User: How can a small protein grip a site that mixes an exposed strand edge, hydrophobic side chains and several arginines? The target is immunity protein 35 of a polymorphic toxin system from Saccharothrix violaceirubra.

Target sequence: MTFDRKEYEEFVAAMIEDERPRMFAVLREYGECEDAEVVAWGFAWTGHATALLPGGNVLRSGSADRAARVLERGHHGPTRLVWMDHSA

Starting minibinder: SPKLIFAKYDEKHDVALFKFSDGTVIIDFYDEDGEPVSLELSPDTSDEEFKKYLKDLAKADNTDELLEAIKAN

Modelled complex:
Amino acid sequence: MTFDRKEYEEFVAAMIEDERPRMFAVLREYGECEDAEVVAWGFAWTGHATALLPGGNVLRSGSADRAARVLERGHHGPTRLVWMDHSA
Amino acid sequence: SPKLIFAKYDEKHDVALFKFSDGTVIIDFYDEDGEPVSLELSPDTSDEEFKKYLKDLAKADNTDELLEAIKAN
């Protein structure tokens, strides 16, 4: 049994939208509006997030916010979570 | 399937480190709120770098110093 083409494309689109994570970046900021660097790129689902670090290490946590806080710890300056949402 | 070939638990920092036969290294720890966090090292991590992380784990005063040493690479 096969879907017709339109039914199949609608099924796939709905599945992708249901499973689609939110993409984010974690910035480290320096001074007051002086400089910043991207310290991670990631994806967040309900209940878990994965962040890629520049050296190829992977940080897994329960949320993007927790990933940003982990990356802020230690001797580094403050971080900011930035979502890569698509808006017109 | 990769096999676990090395495991170490550091009670001082509540950190677990695992190494697998394919070279994968996973470091499990907790954030400030007690929620689990996992750091998987790059597959390009050399045996020399791995030994360095074990040494840094032994010397670290807290989990943040360990993460800083790892993130610097």

Reply: It has to satisfy backbone groups, cover nonpolar surface and accommodate positive charge together. All structures and binding effects here are computational predictions, with no experimental measurements behind them.

Initially, the binder's fourth strand pairs with target Val58 and Arg60 through backbone hydrogen bonds. Binder Phe29, Val37 and Leu39 cover the patch formed by target Leu59 and Val70, while acidic side chains face target Arg60, Arg66, Arg69 and Arg73.

User: The first trial is Glu35→Asp, in the binder's fourth strand. What happens?

Reply: Predicted affinity is lower, so the starting design stays. Glu35 rests against target Arg66, and the shorter aspartate keeps that contact and adds a salt bridge. Elsewhere, binder Lys71 loses its hydrogen bond to the backbone of target Leu71. An added charge pair does not guarantee a better interface.

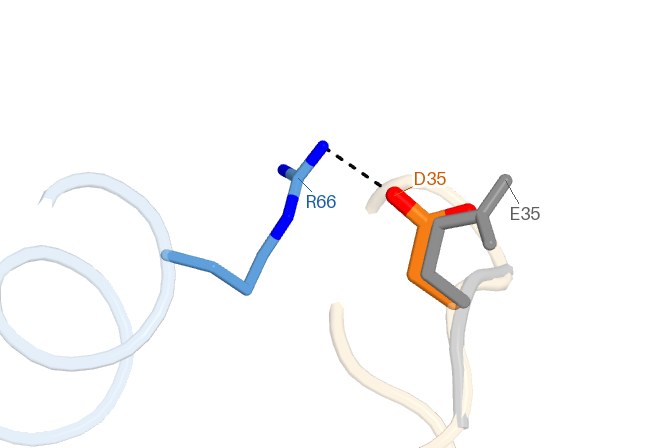
Glu35→Asp beside target Arg66, with the old side chain gray, the new one orange and target residues blue. Only one of the repeated predictions is pictured each time, with dashes for its possible hydrogen bonds; a bond that most other predictions lack is treated as absent in the text.

User: What about Ser42→Asn, in the loop after that strand?

Reply: Predicted affinity is about the same, and serine stays. Asparagine preserves the contact with target Gly56 and the backbone hydrogen bond to target Asn57. It also hydrogen-bonds to the backbone of target Gly55, perhaps merely replacing a bond to water.

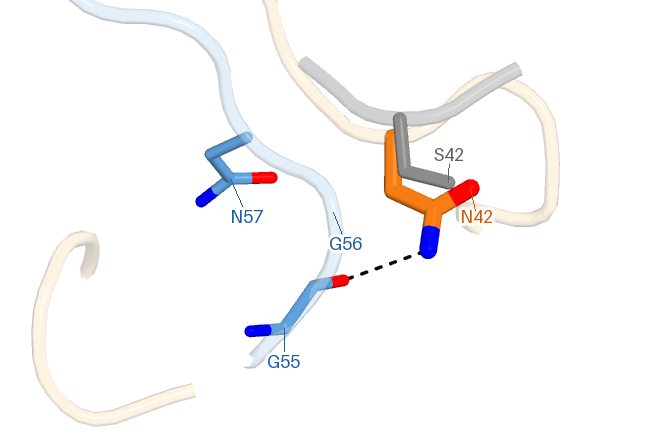
Ser42→Asn with target Gly55, Gly56 and Asn57.

User: And Leu67→Phe, in the second helix?

Reply: This is predicted to stabilize the complex and becomes the best design so far. Leucine only grazes target Val70, and phenylalanine has no lasting target contact, so the effect is probably indirect.

Binder Tyr53 now hydrogen-bonds to target Asn57, while target Arg73 gains a backbone hydrogen bond with binder Leu57 and a contact with binder Lys59. Binder Asp64 loses its salt bridge to that arginine. Binder Lys71 gives up both its bond to target Leu71 and its unfavorable closeness to target Arg28. The larger ring may change how the helices sit.

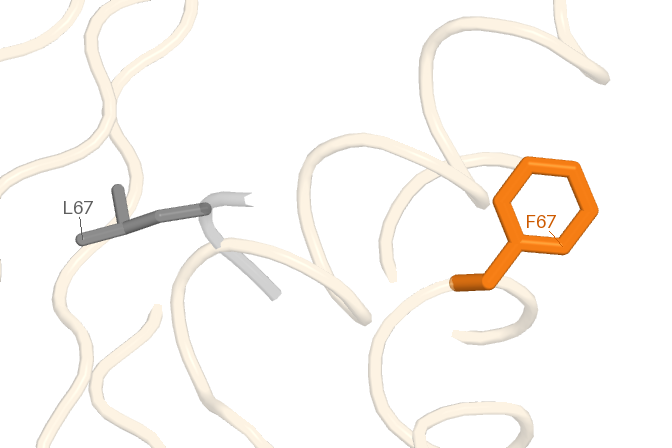
Leu67→Phe, with the old binder laid onto the new pose and no target residue near enough to draw.

User: What if Glu32→Arg, Glu40→Arg and Asp56→Glu come together?

Reply: The calculation strongly disfavors them and finds no reliable binding arrangement. Beforehand, loop residue Glu32 brushes target Arg69 and Arg73, Glu40 forms a salt bridge with target Arg60, and Asp56 touches target Gly74. Repulsion from the new arginines is plausible, but the individual effects cannot be separated. None is kept.

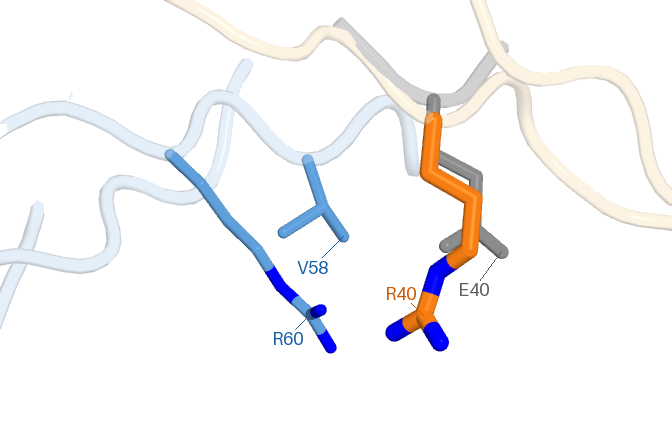
Glu40→Arg with target Val58 and Arg60.

User: How do Glu32→Gln, Glu35→Asp and Tyr53→Ile fare together?

Reply: They are expected to reduce affinity and are dropped. Gln32 hydrogen-bonds to the backbone of target Arg69, and Asp35 again pairs with target Arg66. However, Ile53, in the first helix, loses tyrosine's bond and contact with target Asn57. The binder shifts, and its Leu57 and Lys59 release target Arg73. No single substitution can be blamed.

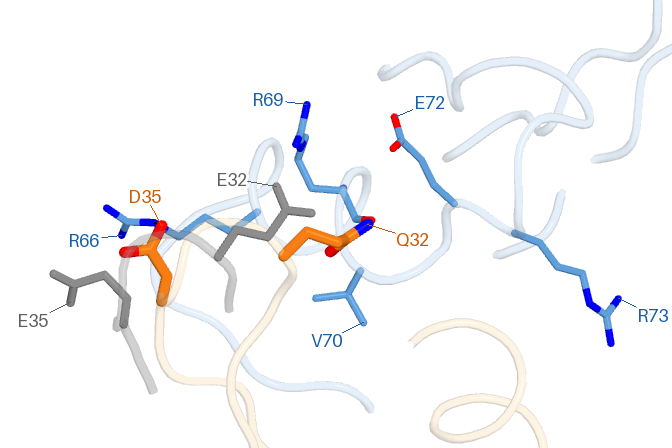
Glu32→Gln and Glu35→Asp with target Arg66, Arg69, Val70, Glu72 and Arg73.

User: What does Leu39→Ala do in the fourth strand?

Reply: It is predicted to destabilize the complex greatly, so leucine stays. Leucine nestles against target Leu59, whereas alanine hardly reaches it or target Val58, probably leaving a hydrophobic gap. The binder moves, and its Tyr53, Leu57 and Lys59 lose their interactions. New contacts from binder Thr63, Asp64 and Phe67 to target Arg73 do not compensate.

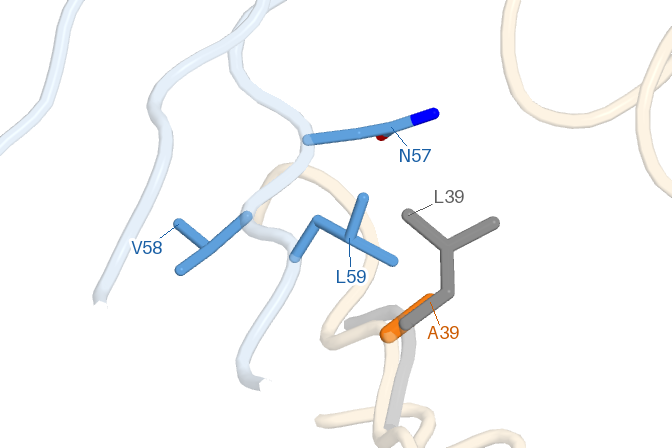
Leu39→Ala with target Asn57, Val58 and Leu59.

User: What about Asp56→Glu alone, in the first helix?

Reply: Predicted affinity falls, and aspartate stays. The charge is unchanged, but the longer side chain loses contact with target Gly74, suggesting that fit matters here. Binder Asp64 regains its salt bridge with target Arg73, while the interactions of binder Tyr53, Leu57 and Lys59 disappear.

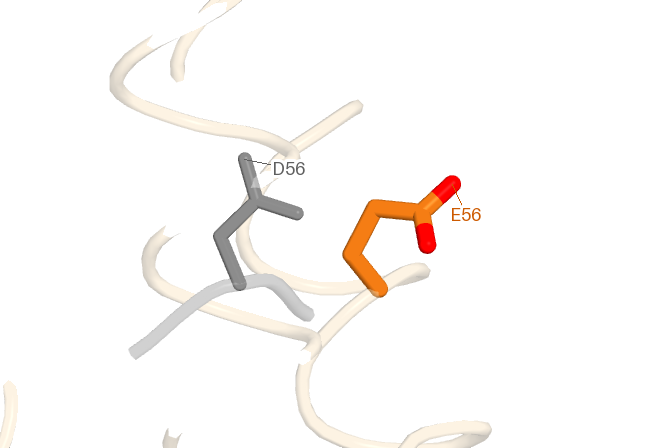
Asp56→Glu, with the old binder laid onto the new pose and no target residue near enough to draw.

User: And Glu35→Val?

Reply: The calculation disfavors it strongly, and it is discarded. Valine still touches target Arg66, but binder Tyr53, Leu57 and Lys59 lose their holds as binder Asp64 and Glu68 engage target Arg73 and Gly74, respectively. Since aspartate also fares worse, this position may need glutamate's length as well as its charge.

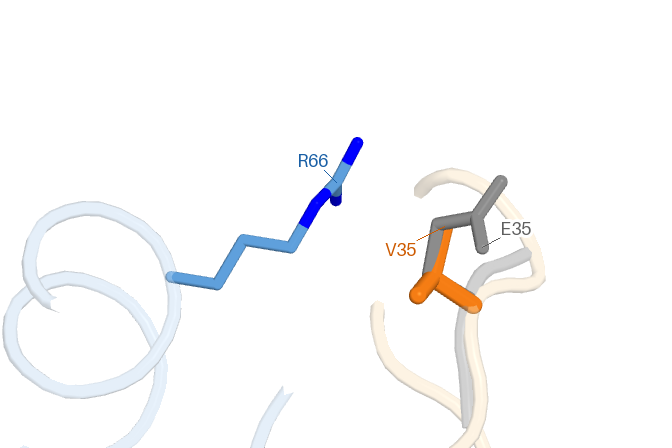
Glu35→Val beside target Arg66.

User: How does Glu32→Ile fare in its loop?

Reply: It is expected to reduce affinity, so glutamate stays. Both side chains only skim target Arg69 and Arg73, and the contacts do not explain the difference. Longer-range attraction between glutamate and those arginines may contribute.

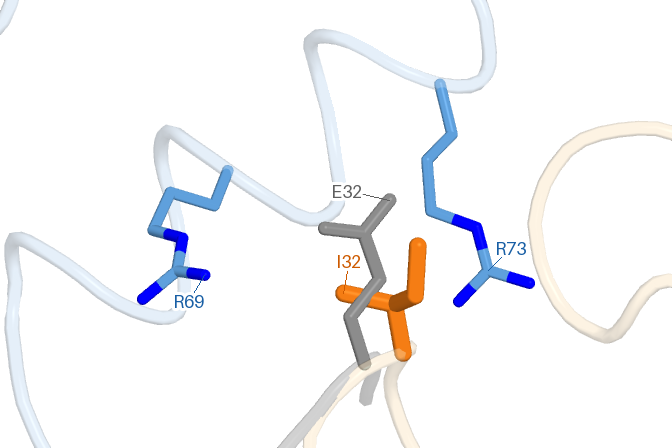
Glu32→Ile with target Arg69 and Arg73.

User: What follows from Tyr53→Phe?

Reply: Predicted affinity is lower, and tyrosine is retained. Without the hydroxyl, the ring loses its hydrogen bond and contact with target Asn57, so that group may help position the helix. Binder Leu57 and Lys59 also leave target Arg73. Binder Asp64 and Phe67 gain contacts, but binder Lys71 again approaches the like charge of target Arg28.

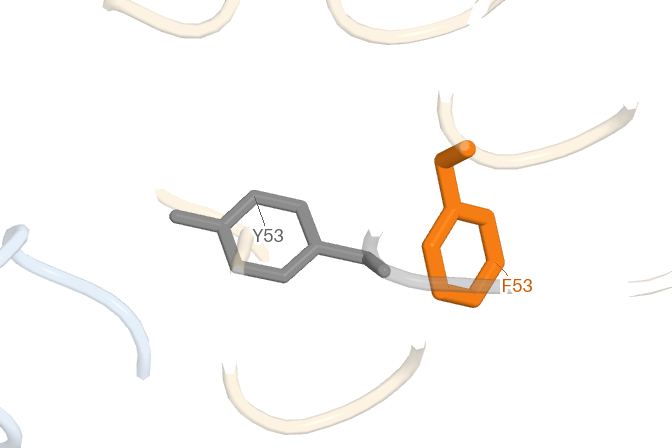
Tyr53→Phe, with the old binder laid onto the new pose and no target residue near enough to draw.

User: And Glu40→Tyr, in the fourth strand?

Reply: This is predicted to destabilize the complex and is not kept. Backbone pairing with target Val58 survives, and the ring lies against target Val58 and Arg60, but the salt bridge is gone. At target Arg73, binder Phe67 replaces Leu57 and Lys59. Aromatic contact seems a poor exchange for the charge pair.

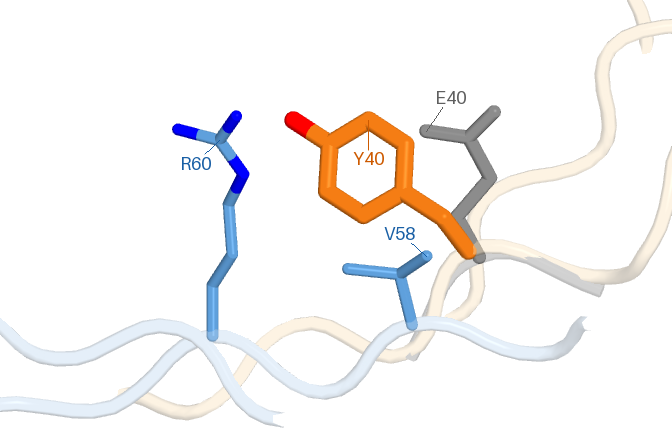
Glu40→Tyr with target Val58 and Arg60.

User: What does Asp56→Gly do?

Reply: The calculation disfavors it, so aspartate stays. Its contact with target Gly74 fades to a glancing approach to that residue and target Arg73. Glycine may also loosen the helix. Together with the glutamate result, this suggests that aspartate's size suits the space.

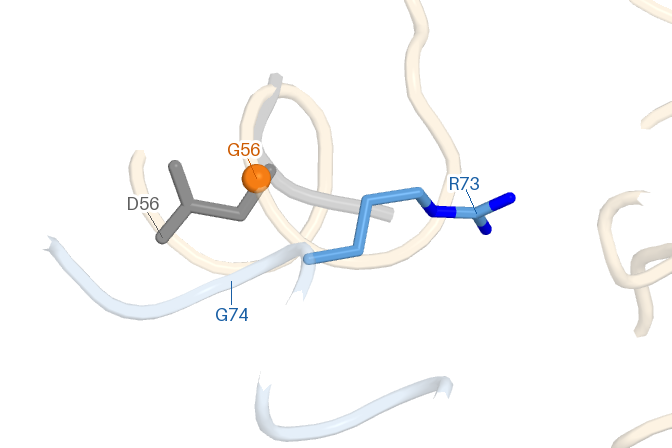
Asp56→Gly with target Arg73 and Gly74.

User: What about Glu32→Gln, Leu39→Met and Glu40→Asp together?

Reply: Predicted affinity drops, and none is carried forward. Gln32 lightly touches only target Arg73, Met39 still meets target Leu59, and Asp40 keeps both the backbone pairing and the salt bridge to target Arg60. Such similar contacts neither explain the loss nor single out a substitution.

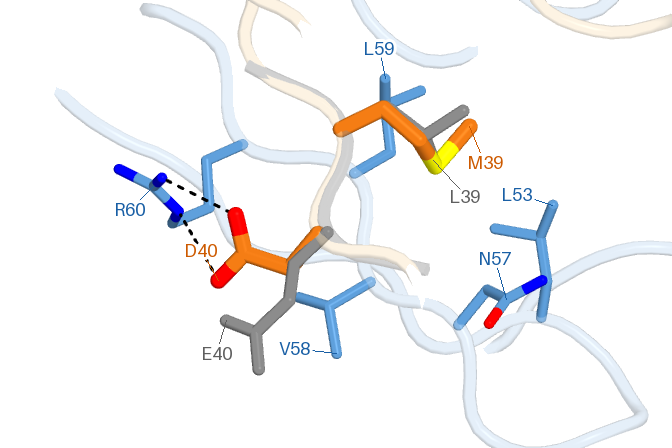
Glu40→Asp and Leu39→Met with target Leu53, Asn57, Val58, Leu59 and Arg60.

User: And Glu40→Met?

Reply: It is expected to reduce affinity and is set aside. Methionine keeps the backbone pairing and leans on target Val58, but cannot form a salt bridge with target Arg60. The binder shifts, trading the interactions of its Tyr53, Leu57 and Lys59 for a salt bridge from its Asp64 to target Arg73. As with tyrosine, the missing charge is a likely cause.

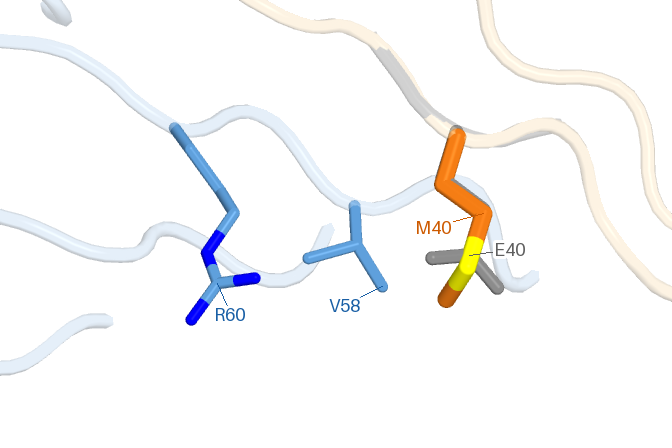
Glu40→Met with target Val58 and Arg60.

User: What happens with Asp31→Asn, in the third strand?

Reply: Predicted affinity is far lower, with no dependable placement of the binder, so aspartate stays. Asp31 forms a salt bridge with target Arg66. Asparagine has nearly the same shape but no charge, which suggests that this charge pair anchors the interface.

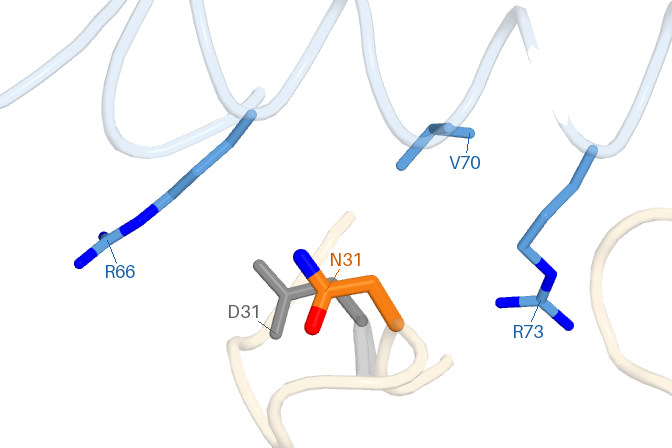
Asp31→Asn with target Arg66, Val70 and Arg73.

User: And Ser38→Thr, in the fourth strand?

Reply: The calculation favors it, making this the best design so far. Both residues pair with target Arg60 through the backbone. Threonine's branched side chain generally suits strands and may steady this edge. Elsewhere, binder Glu32 gains a salt bridge with target Arg73, while binder Tyr53 loses its hydrogen bond to target Asn57, so that bond appears dispensable here.

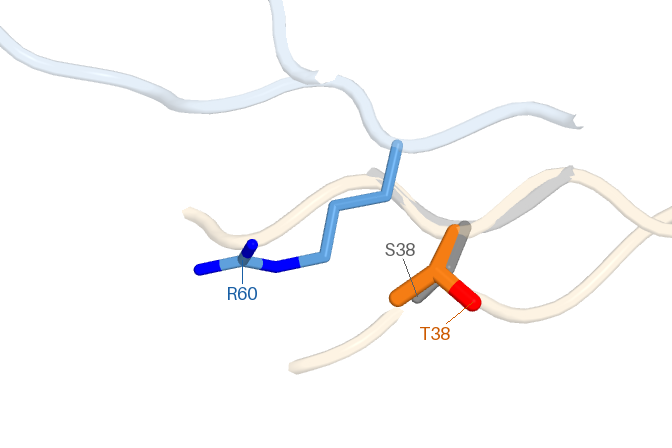
Ser38→Thr beside target Arg60.

User: What about Thr24→Lys and Tyr30→Lys in the third strand, together with Ser42→Asn?

Reply: The combination is expected to enhance affinity and becomes the best design so far. Position 24 has no persistent target contact before or after, and Lys30 keeps tyrosine's backbone hydrogen bond to target Arg73. Asn42 retains the bond to target Asn57 and adds hydrogen bonds to the backbones of target Gly55 and Gly56. Binder Glu32 loses its salt bridge to target Arg73. Ser42→Asn alone made little difference in the starting design, so the gain cannot be assigned to any one substitution.

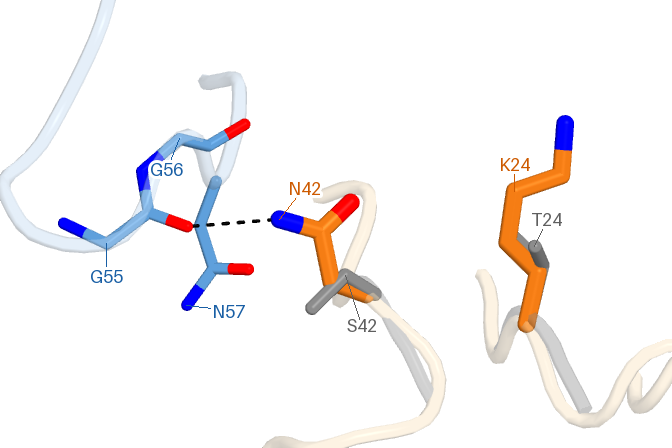
Ser42→Asn and Thr24→Lys, shown with target Gly55, Gly56 and Asn57.

User: How does Ala72→Lys fare, in the second helix?

Reply: Predicted affinity is essentially unchanged, and alanine stays. Neither residue holds a contact with the target, so the added charge probably has little to act on.

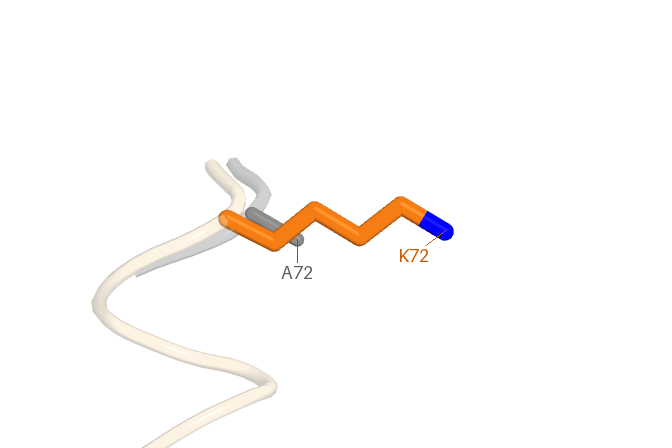
Ala72→Lys, with no target residue near enough to draw.

User: And Glu49→Asp, in the first helix?

Reply: The calculation shows no clear preference, so glutamate remains. It only brushes target Asn57, and the shorter aspartate loses that touch, which apparently contributes little.

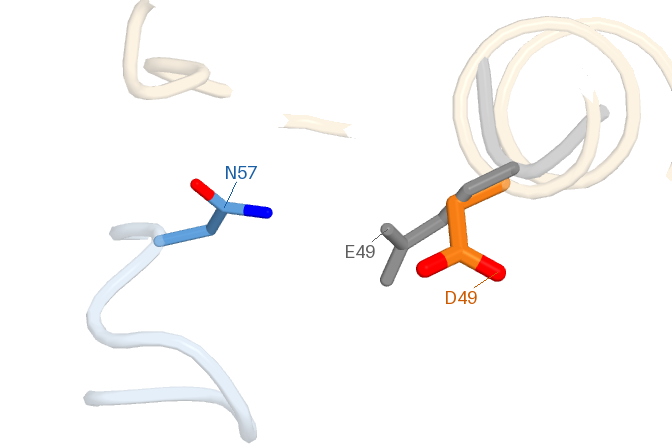
Glu49→Asp near target Asn57.

User: Which design is best overall?

Reply: The one carrying Thr24→Lys, Tyr30→Lys, Ser38→Thr, Ser42→Asn and Leu67→Phe. Its predicted affinity is far higher than at the start, and its interface is modelled with confidence.

Final sequence: SPKLIFAKYDEKHDVALFKFSDGKVIIDFKDEDGEPVTLELNPDTSDEEFKKYLKDLAKADNTDELFEAIKAN

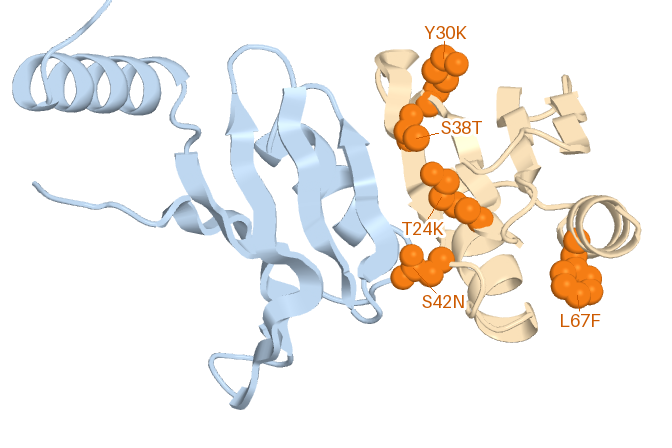
The whole final complex, with the target pale blue, the binder pale orange and side chains that differ from the start as orange spheres.

User: What does this target want from a binder?

Reply: The predictions favor a strand that pairs with target Val58 and Arg60, with threonine preferred over serine at binder position 38. Beside it they favor hydrophobic bulk, especially binder Leu39 against target Leu59, with binder Phe29, Val37 and Leu57 covering target Val70.

They also favor well-placed acids: binder Asp31 and Glu35 at target Arg66, and binder Glu40 at target Arg60. Binder Asp33 bridges target Arg66 and Arg69, though it is never varied.

Around this core, the favored design has Tyr53 bonded to target Asn57, the short Asp56 against target Gly74, and Asn42 along the target's glycine loop. Binder Lys30, Leu57 and Lys59 hold target Arg73, with Phe67 probably helping indirectly.

The predictions argue against neutralizing binder Asp31 or Glu40, shrinking Leu39, shortening Glu35, resizing Asp56, making Glu32 hydrophobic or removing the hydroxyl of Tyr53. Even an extra salt bridge is favored only when the rest of the interface suits it.